Student: The target is C-type lectin domain family 2 member D-like, from Durocryptodira.

Target sequence: VALKLGFDPPRSPAVPWCPDGWVGYLGKCYYFSEAEGNWTFSQSNCSSFGASLATIDTLPEKAFMLRYKGLSEHWIGLRREEGEPWRWVNGAEFNNLFEIRANGNCAYLNDKAVGSSWCHTLRNWICAQRDAYTKD

Starting nanobody, numbered sequentially: QVQLQESGGGLVQPGGSLRLSCAASGSISRINVMGWYRQTPGNQRELVATINIDGLTMYADSLKGRFTISRENAENTVYLQMNSLKPEDTAIYYCKYVLLRSSDSVEEYWGQGTQVTVSS

Predicted complex (target, then binder):
């Protein structure tokens, strides 16, 4: 009788973990832009979709993003004020998980590593948000 | 400096359809995000849908696939196709335009709104 109160949840095809246009990896959804923007616009673009410029919590995540982005340089959610520590868009201070090359104030992914440059440079960008199964 | 002209609102019976449009003019930018929000009396504006220059879209969860946002980049115009309209869709619908000015300046503009009323 208890089995008739609800339903047997089917072994359905999965509800997509990520919205159309986003790529899933280990609990997060990533959008790799086709257009270019400066760092600030890129963050505003991501925010318009309920996301932010991507943070990187682990080296496997960094490797995934580097592999998936293709040839173009992509902004990530890491910046600093001149002479200040690097800080993620979520407010966390950068923990030196990886080297940030050059002397700029906004960080991006090049073909193999994290670089930094002038924040007004136009680049592609990566947005990230939690996937449908990890959202609160 | 940016002017947004919304149109397409009106009175419609439940189950009906409307197509809203919003044309941006003035000192516009090719690098932008456009969207639709709605507001009922006594409540804050709520997101309906957004779309960027790449064609990436997002919809509020509550719409259950009844609305479709699209854009025509050559005309700097965003559209909202609203199908299967319900009385709870009654609201003022606002166009939003977010753009990158030529330097580090990001600007937001709102339209004046267009009334949608769904009533039997």
């Amino acid at each position: 009788v208890a089995l008739k109160l609800g339903f047997d949840p089917p072994r359905s095809p999965a509800v997509p973990w990520c919205p159309d246009g986003w790529v899933g990896y280990l609990g997060k959804c990533y959008y790799f832009s086709e257009a270019e923007g400066n760092w600030t616009f890129s963050q505003s673009n991501c925010s318009s979709f309920g996301a932010s410029l991507a943070t990187i919590d682990t080296l496997p995540e960094k490797a995934f993003m580097l592999r998936y982005k293709g040839l173009s340089e992509h902004w990530i959610g890491l910046r600093r004020e001149e002479g200040e520590p690097w800080r993620w868009v979520n407010g966390a201070e950068f923990n030196n998980l990886f080297e940030i090359r050059a002397n700029g104030n906004c960080a991006y992914l090049n073909d193999k590593a994290v670089g930094s440059s002038w924040c007004h440079t136009l680049r592609n960008w990566i947005c990230a948000q939690r996937d449908a199964y990890t959202k609160d | 400096q940016v002017q947004l002209q919304e149109s397409g609102g009106g009175l419609v019976q439940p189950g009906g359809s409307l197509r809203l449009s919003c044309a941006a003019s003035g000192s516009i930018s090719r690098i932008n995000v456009m969207g639709w929000y709605r507001q009922t009396p006594g409540n804050q504006r709520e997101l309906v849908a957004t779309i960027n220059i790449d064609g990436l879209t997002m919809y509020a969860d509550s719409l259950k696939g009844r609305f479709t946002i699209s854009r025509e980049n050559a005309e700097n115009t965003v559209y909202l196709q609203m199908n299967s309209l319900k009385p709870e869709d009654t609201a003022i619908y606002y166009c939003k335009y977010v753009l990158l000015r030529s330097s580090d300046s990001v600007e937001e503009y709102w339209g004046q709104g267009t009334q949608v009323t769904v009533s039997s």

Tutor: All structures and binding effects here are computed rather than measured.

Student: Does the L56G variant outperform the starting design at binding?

Tutor: No, it is predicted to underperform. The binder's L56, in CDR2, rests against the target's aromatic W22, Y31 and F49. With glycine, no reliable pose emerges, probably because that hydrophobic patch loses the side chain covering it.

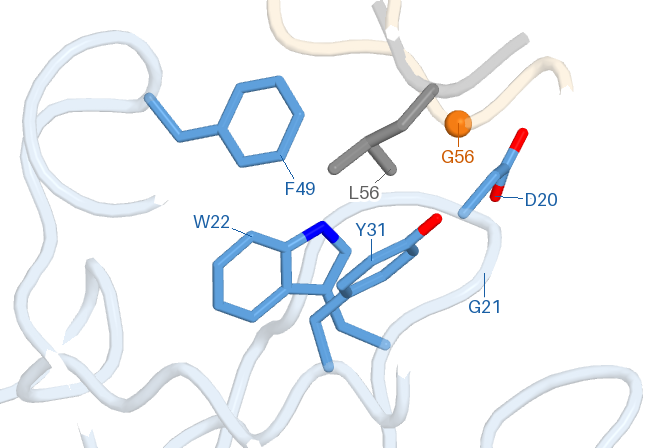
L56G near the target's W22, Y31 and F49, with the old side chain gray, the new one orange and target residues blue. Dashes in these pictures mark polar contacts in a single prediction; only those that persist from model to model count as bonds in the text.

Student: Does I31H make this nanobody a better binder?

Tutor: No, a far worse one, by prediction. I31 in CDR1 lies against F41 on a target helix, and the histidine design has no dependable placement. A flat, polar ring may be a poor replacement for an aliphatic chain here.

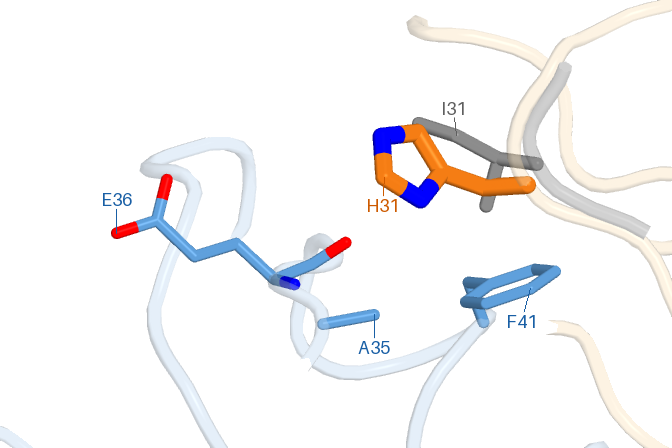
I31H with the target's A35, E36 and F41.

Student: Is L100Y a gain-of-affinity substitution?

Tutor: No, predicted affinity falls sharply. L100 in CDR3 touches the target's N38 and F41. Tyrosine leaves the binding mode uncertain, so I can only infer that its rigid ring is hard to accommodate.

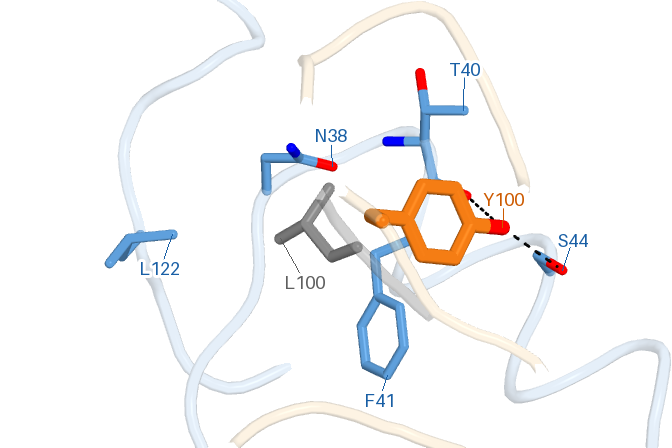
L100Y with the target's N38, T40 and F41.

Student: Could L100R boost binding to the target?

Tutor: No, it is expected to reduce binding greatly. The leucine's contacts with the target's N38 and F41 give way to no convincing arrangement. Arginine is flexible, but its length and charge may be unwelcome beside the phenylalanine.

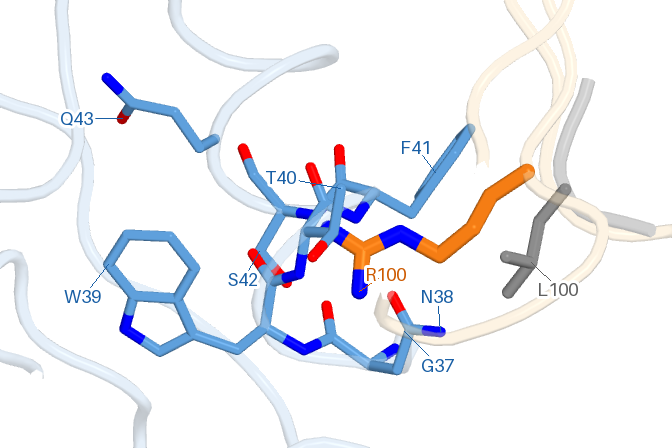
L100R laid onto the parent's pose, near the target's N38, T40 and F41.

Student: Is D104P harmful or helpful?

Tutor: Very harmful, according to the prediction. D104 in CDR3 sits against the target's H120, while the proline design finds no trustworthy pose. Proline removes the carboxylate and restricts the backbone, and either could disturb this loop.

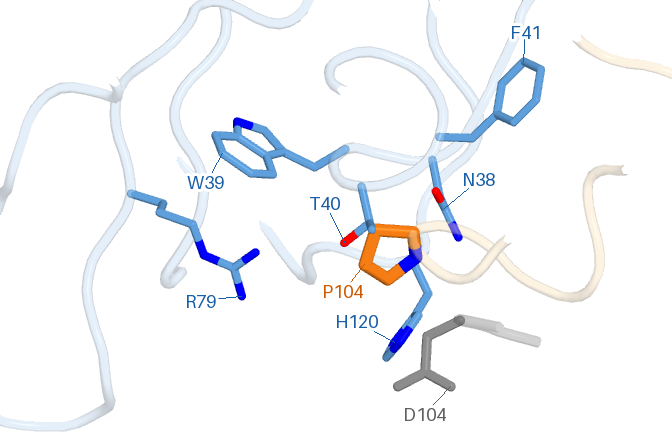
D104P laid onto the parent's pose, near the target's N38, T40 and H120.

Student: Does D54Y reduce how well the binder holds onto the target?

Tutor: Yes, the modelled hold is much reduced. D54 in CDR2 hydrogen-bonds to the target's Y31 and to the backbone of E34 and A35, and nestles against all three. Tyrosine removes a like charge near E34, yet yields no credible pose. Those short-reach hydrogen bonds seem to matter more than the repulsion.

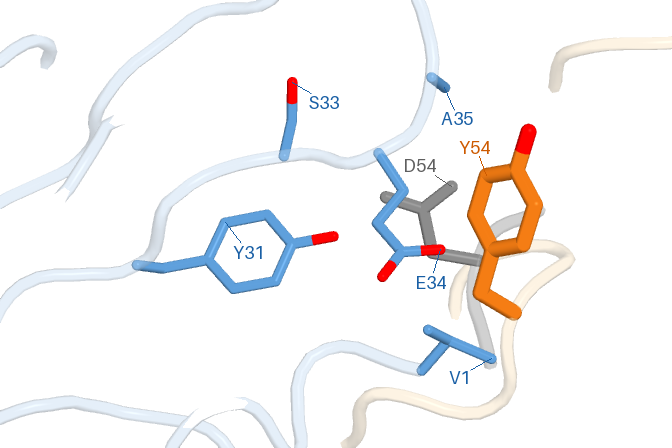
D54Y with the target's Y31, E34 and A35.

Student: Does the L100F variant outperform the parent?

Tutor: No, it is predicted to underperform badly. Phenylalanine might in principle stack with the target's F41, but no reliable pose replaces leucine's packing on F41 and N38. Tyrosine's hydroxyl therefore seems not to be the whole problem: all the larger side chains tried here fare poorly. The starting design remains the parent.

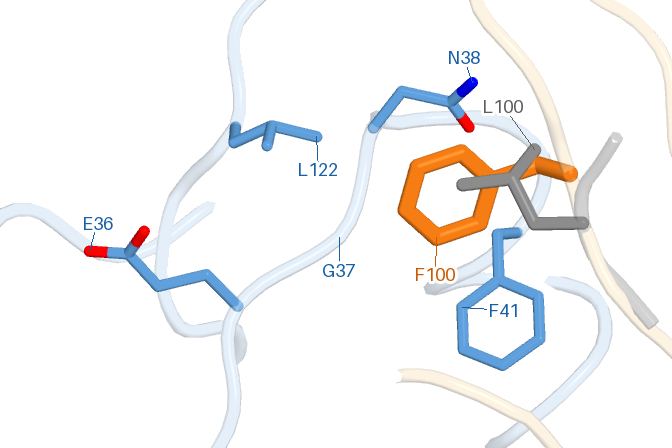
L100F with the target's G37, N38 and F41.

Student: Does V33A make it a better binder?

Tutor: Yes, a far better one in the predictions, and it becomes the parent. V33 in CDR1 presses on the target's N45 and F49, whereas alanine only grazes S48. Elsewhere, the binder's R30 gains a hydrogen bond to the target's E36 backbone and packs against F41, and the binder's N32 bonds to the F41 backbone. The binder's I31 loses its packing on F41, and L100 loses N38. I infer that valine props CDR1 away from the helix, and trimming it lets the neighbors settle in.

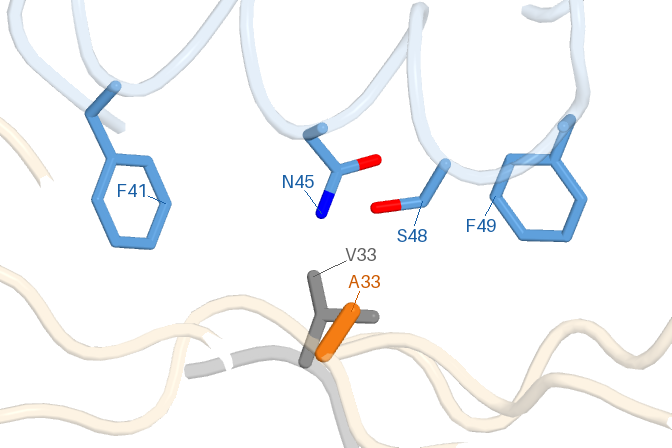
V33A with the target's F41, N45, S48 and F49.

Student: On that parent, is I31K a gain-of-affinity substitution?

Tutor: No, computed affinity drops steeply. The binder's I31 now only brushes the target's F41, yet lysine leaves no dependable pose. So slight a contact doesn't explain the loss. Since histidine also fares badly, isoleucine may help shape CDR1.

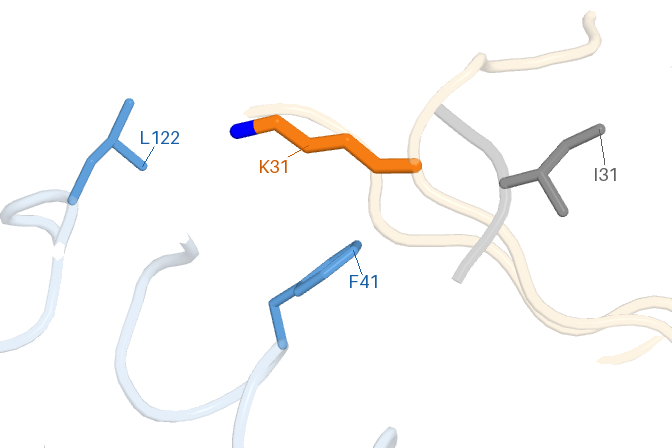
I31K laid onto the parent's pose, near the target's F41 and L122.

Student: Could M58V boost binding?

Tutor: No, binding is expected to weaken. M58 in CDR2 lies on the target's F49. The valine design adopts a different pose, with residue 58 against the target's Q43 and S47. A short, branched side chain may lack the reach to keep the original arrangement.

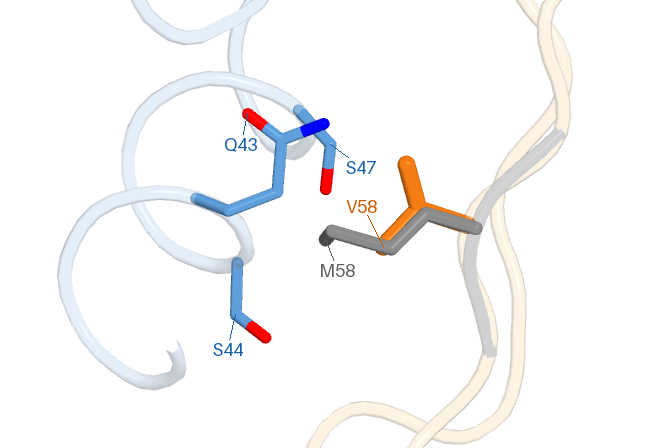
M58V near the target's Q43, S44 and S47, with the parent laid onto the new pose.

Student: Is N52D harmful or helpful?

Tutor: Very harmful, the prediction suggests. N52 in CDR2 hydrogen-bonds to the target's N45 and packs against N45 and F49. Aspartate gives no convincing pose despite its similar shape. It cannot donate a side-chain hydrogen bond, and it would put a charge beside an aromatic ring.

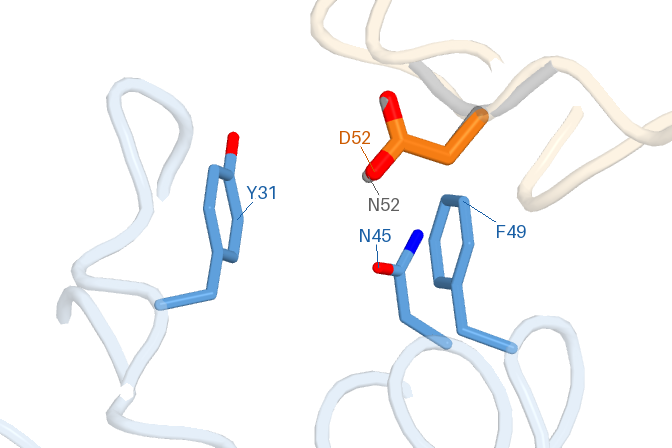
N52D laid onto the parent's pose, near the target's Y31, N45 and F49.

Student: Does V106I loosen the binder's hold?

Tutor: No, the predicted hold becomes firmer. In the parent, V106 in CDR3 touches the target's S44. Isoleucine keeps that contact and also reaches F41, so its extra carbon plausibly adds hydrophobic packing. The new parent carries V33A+V106I.

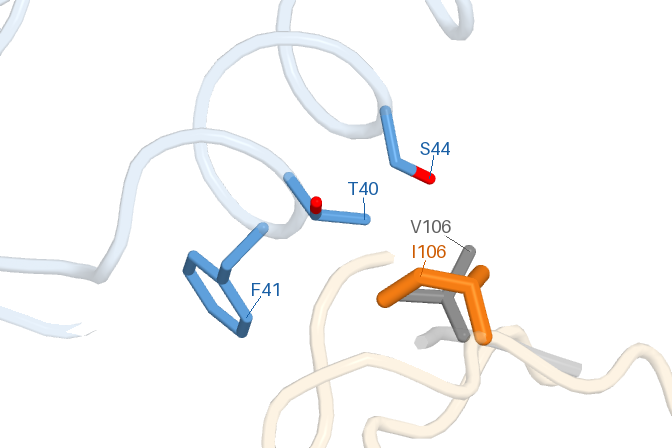
V106I with the target's T40, F41 and S44.

Student: Does the D104T variant outperform that parent?

Tutor: No, it underperforms in the prediction. In this parent, the binder's D104 both touches and hydrogen-bonds to the target's H120. Threonine keeps the touch but loses the bond. Together with the proline result, this suggests that the carboxylate is useful here.

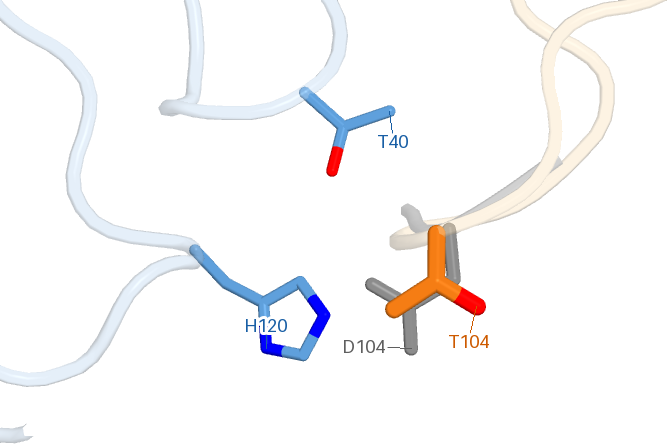
D104T with the target's T40 and H120.

Student: Does T50Y make it a better binder?

Tutor: No, it is modelled as far worse. The binder's T50, in CDR2, rests on the target's F49, and tyrosine touches both F49 and S48. But the binder's N32, I53 and S103 lose their packing on the target's S44, F41 and H120, respectively. The large ring may act as a wedge, gaining a local contact while disturbing all three CDRs.

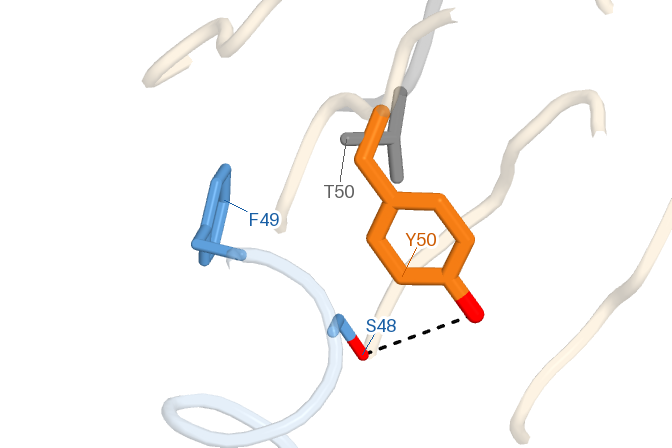
T50Y with the target's S48 and F49.

Student: Is L100Q a gain-of-affinity substitution?

Tutor: Yes, predicted affinity improves, and the substitution is carried forward. The binder's residue 100 packs on the target's F41 as either leucine or glutamine, while the binder's M58 gains contacts with the target's P19 and W22. The local contacts don't explain the gain. A moderately sized, neutral side chain may allow slightly different seating, though the larger ones were tried on an earlier parent, so the comparison is imperfect.

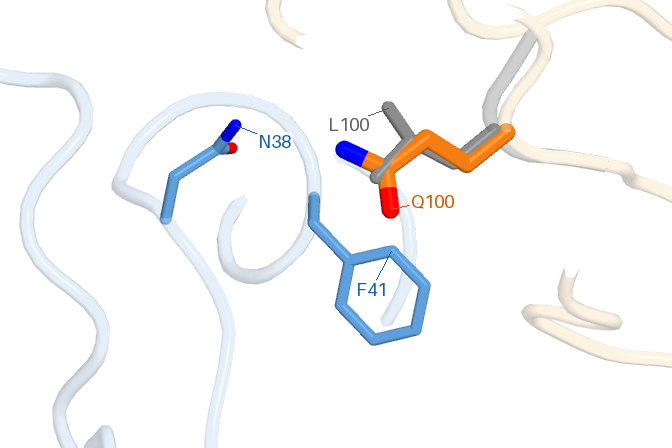
L100Q with the target's N38 and F41.

Student: Could N52R boost binding?

Tutor: No, it is expected to reduce binding severely. The binder's N52 still bonds to the target's N45 and lies against F49, whereas arginine produces no trustworthy pose. With both charges faring badly, this site seems to suit a compact, neutral amide.

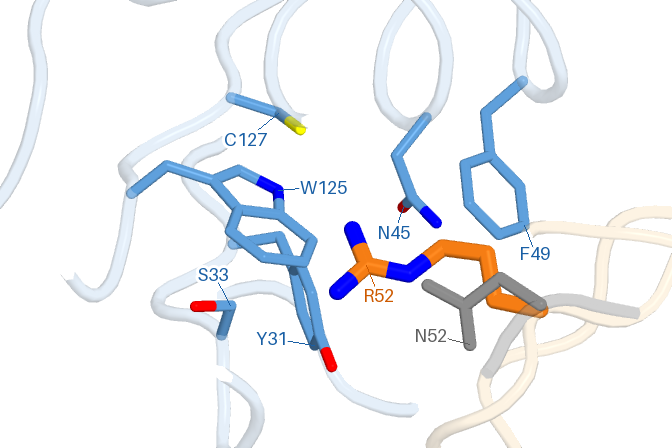
N52R laid onto the parent's pose, near the target's Y31, N45 and F49.

Student: Which design comes out best overall?

Tutor: V33A+L100Q+V106I, which is predicted to bind far better than the starting design, with a confidently modelled interface.

Final sequence: QVQLQESGGGLVQPGGSLRLSCAASGSISRINAMGWYRQTPGNQRELVATINIDGLTMYADSLKGRFTISRENAENTVYLQMNSLKPEDTAIYYCKYVLQRSSDSIEEYWGQGTQVTVSS

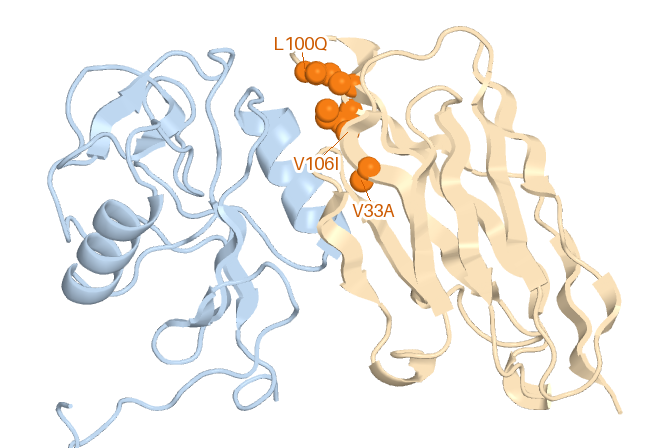
The final complex, with the target pale blue, the binder pale orange and the side chains that differ from the start as orange spheres.

Student: So what does this target want from a binder?

Tutor: The predictions favor a close fit along the target helix bearing F41, S44, N45 and F49. The target's F41 is surrounded by the binder's R30, N32, I53, Q100 and I106. Isoleucine is preferred to valine at 106, and neutral glutamine to leucine at 100. A small alanine at 33 brings the largest gain, apparently by letting R30 and N32 form hydrogen bonds.

The target's W22, Y31 and F49 favor hydrophobic cover from the binder's L56 and M58, with a small T50 beside F49. The polar anchors to keep are the binder's N52 against the target's N45, D54 against Y31 and the E34 and A35 backbone, and D104 against H120.

On the binder, the predictions argue against aromatic rings at 50, 54 and 100, arginine at 100, either charge at 52, histidine or lysine at 31, proline or threonine at 104, and shortening 56 or 58. They reward small adjustments that keep the existing hydrogen bonds, while bulky additions consistently fare poorly.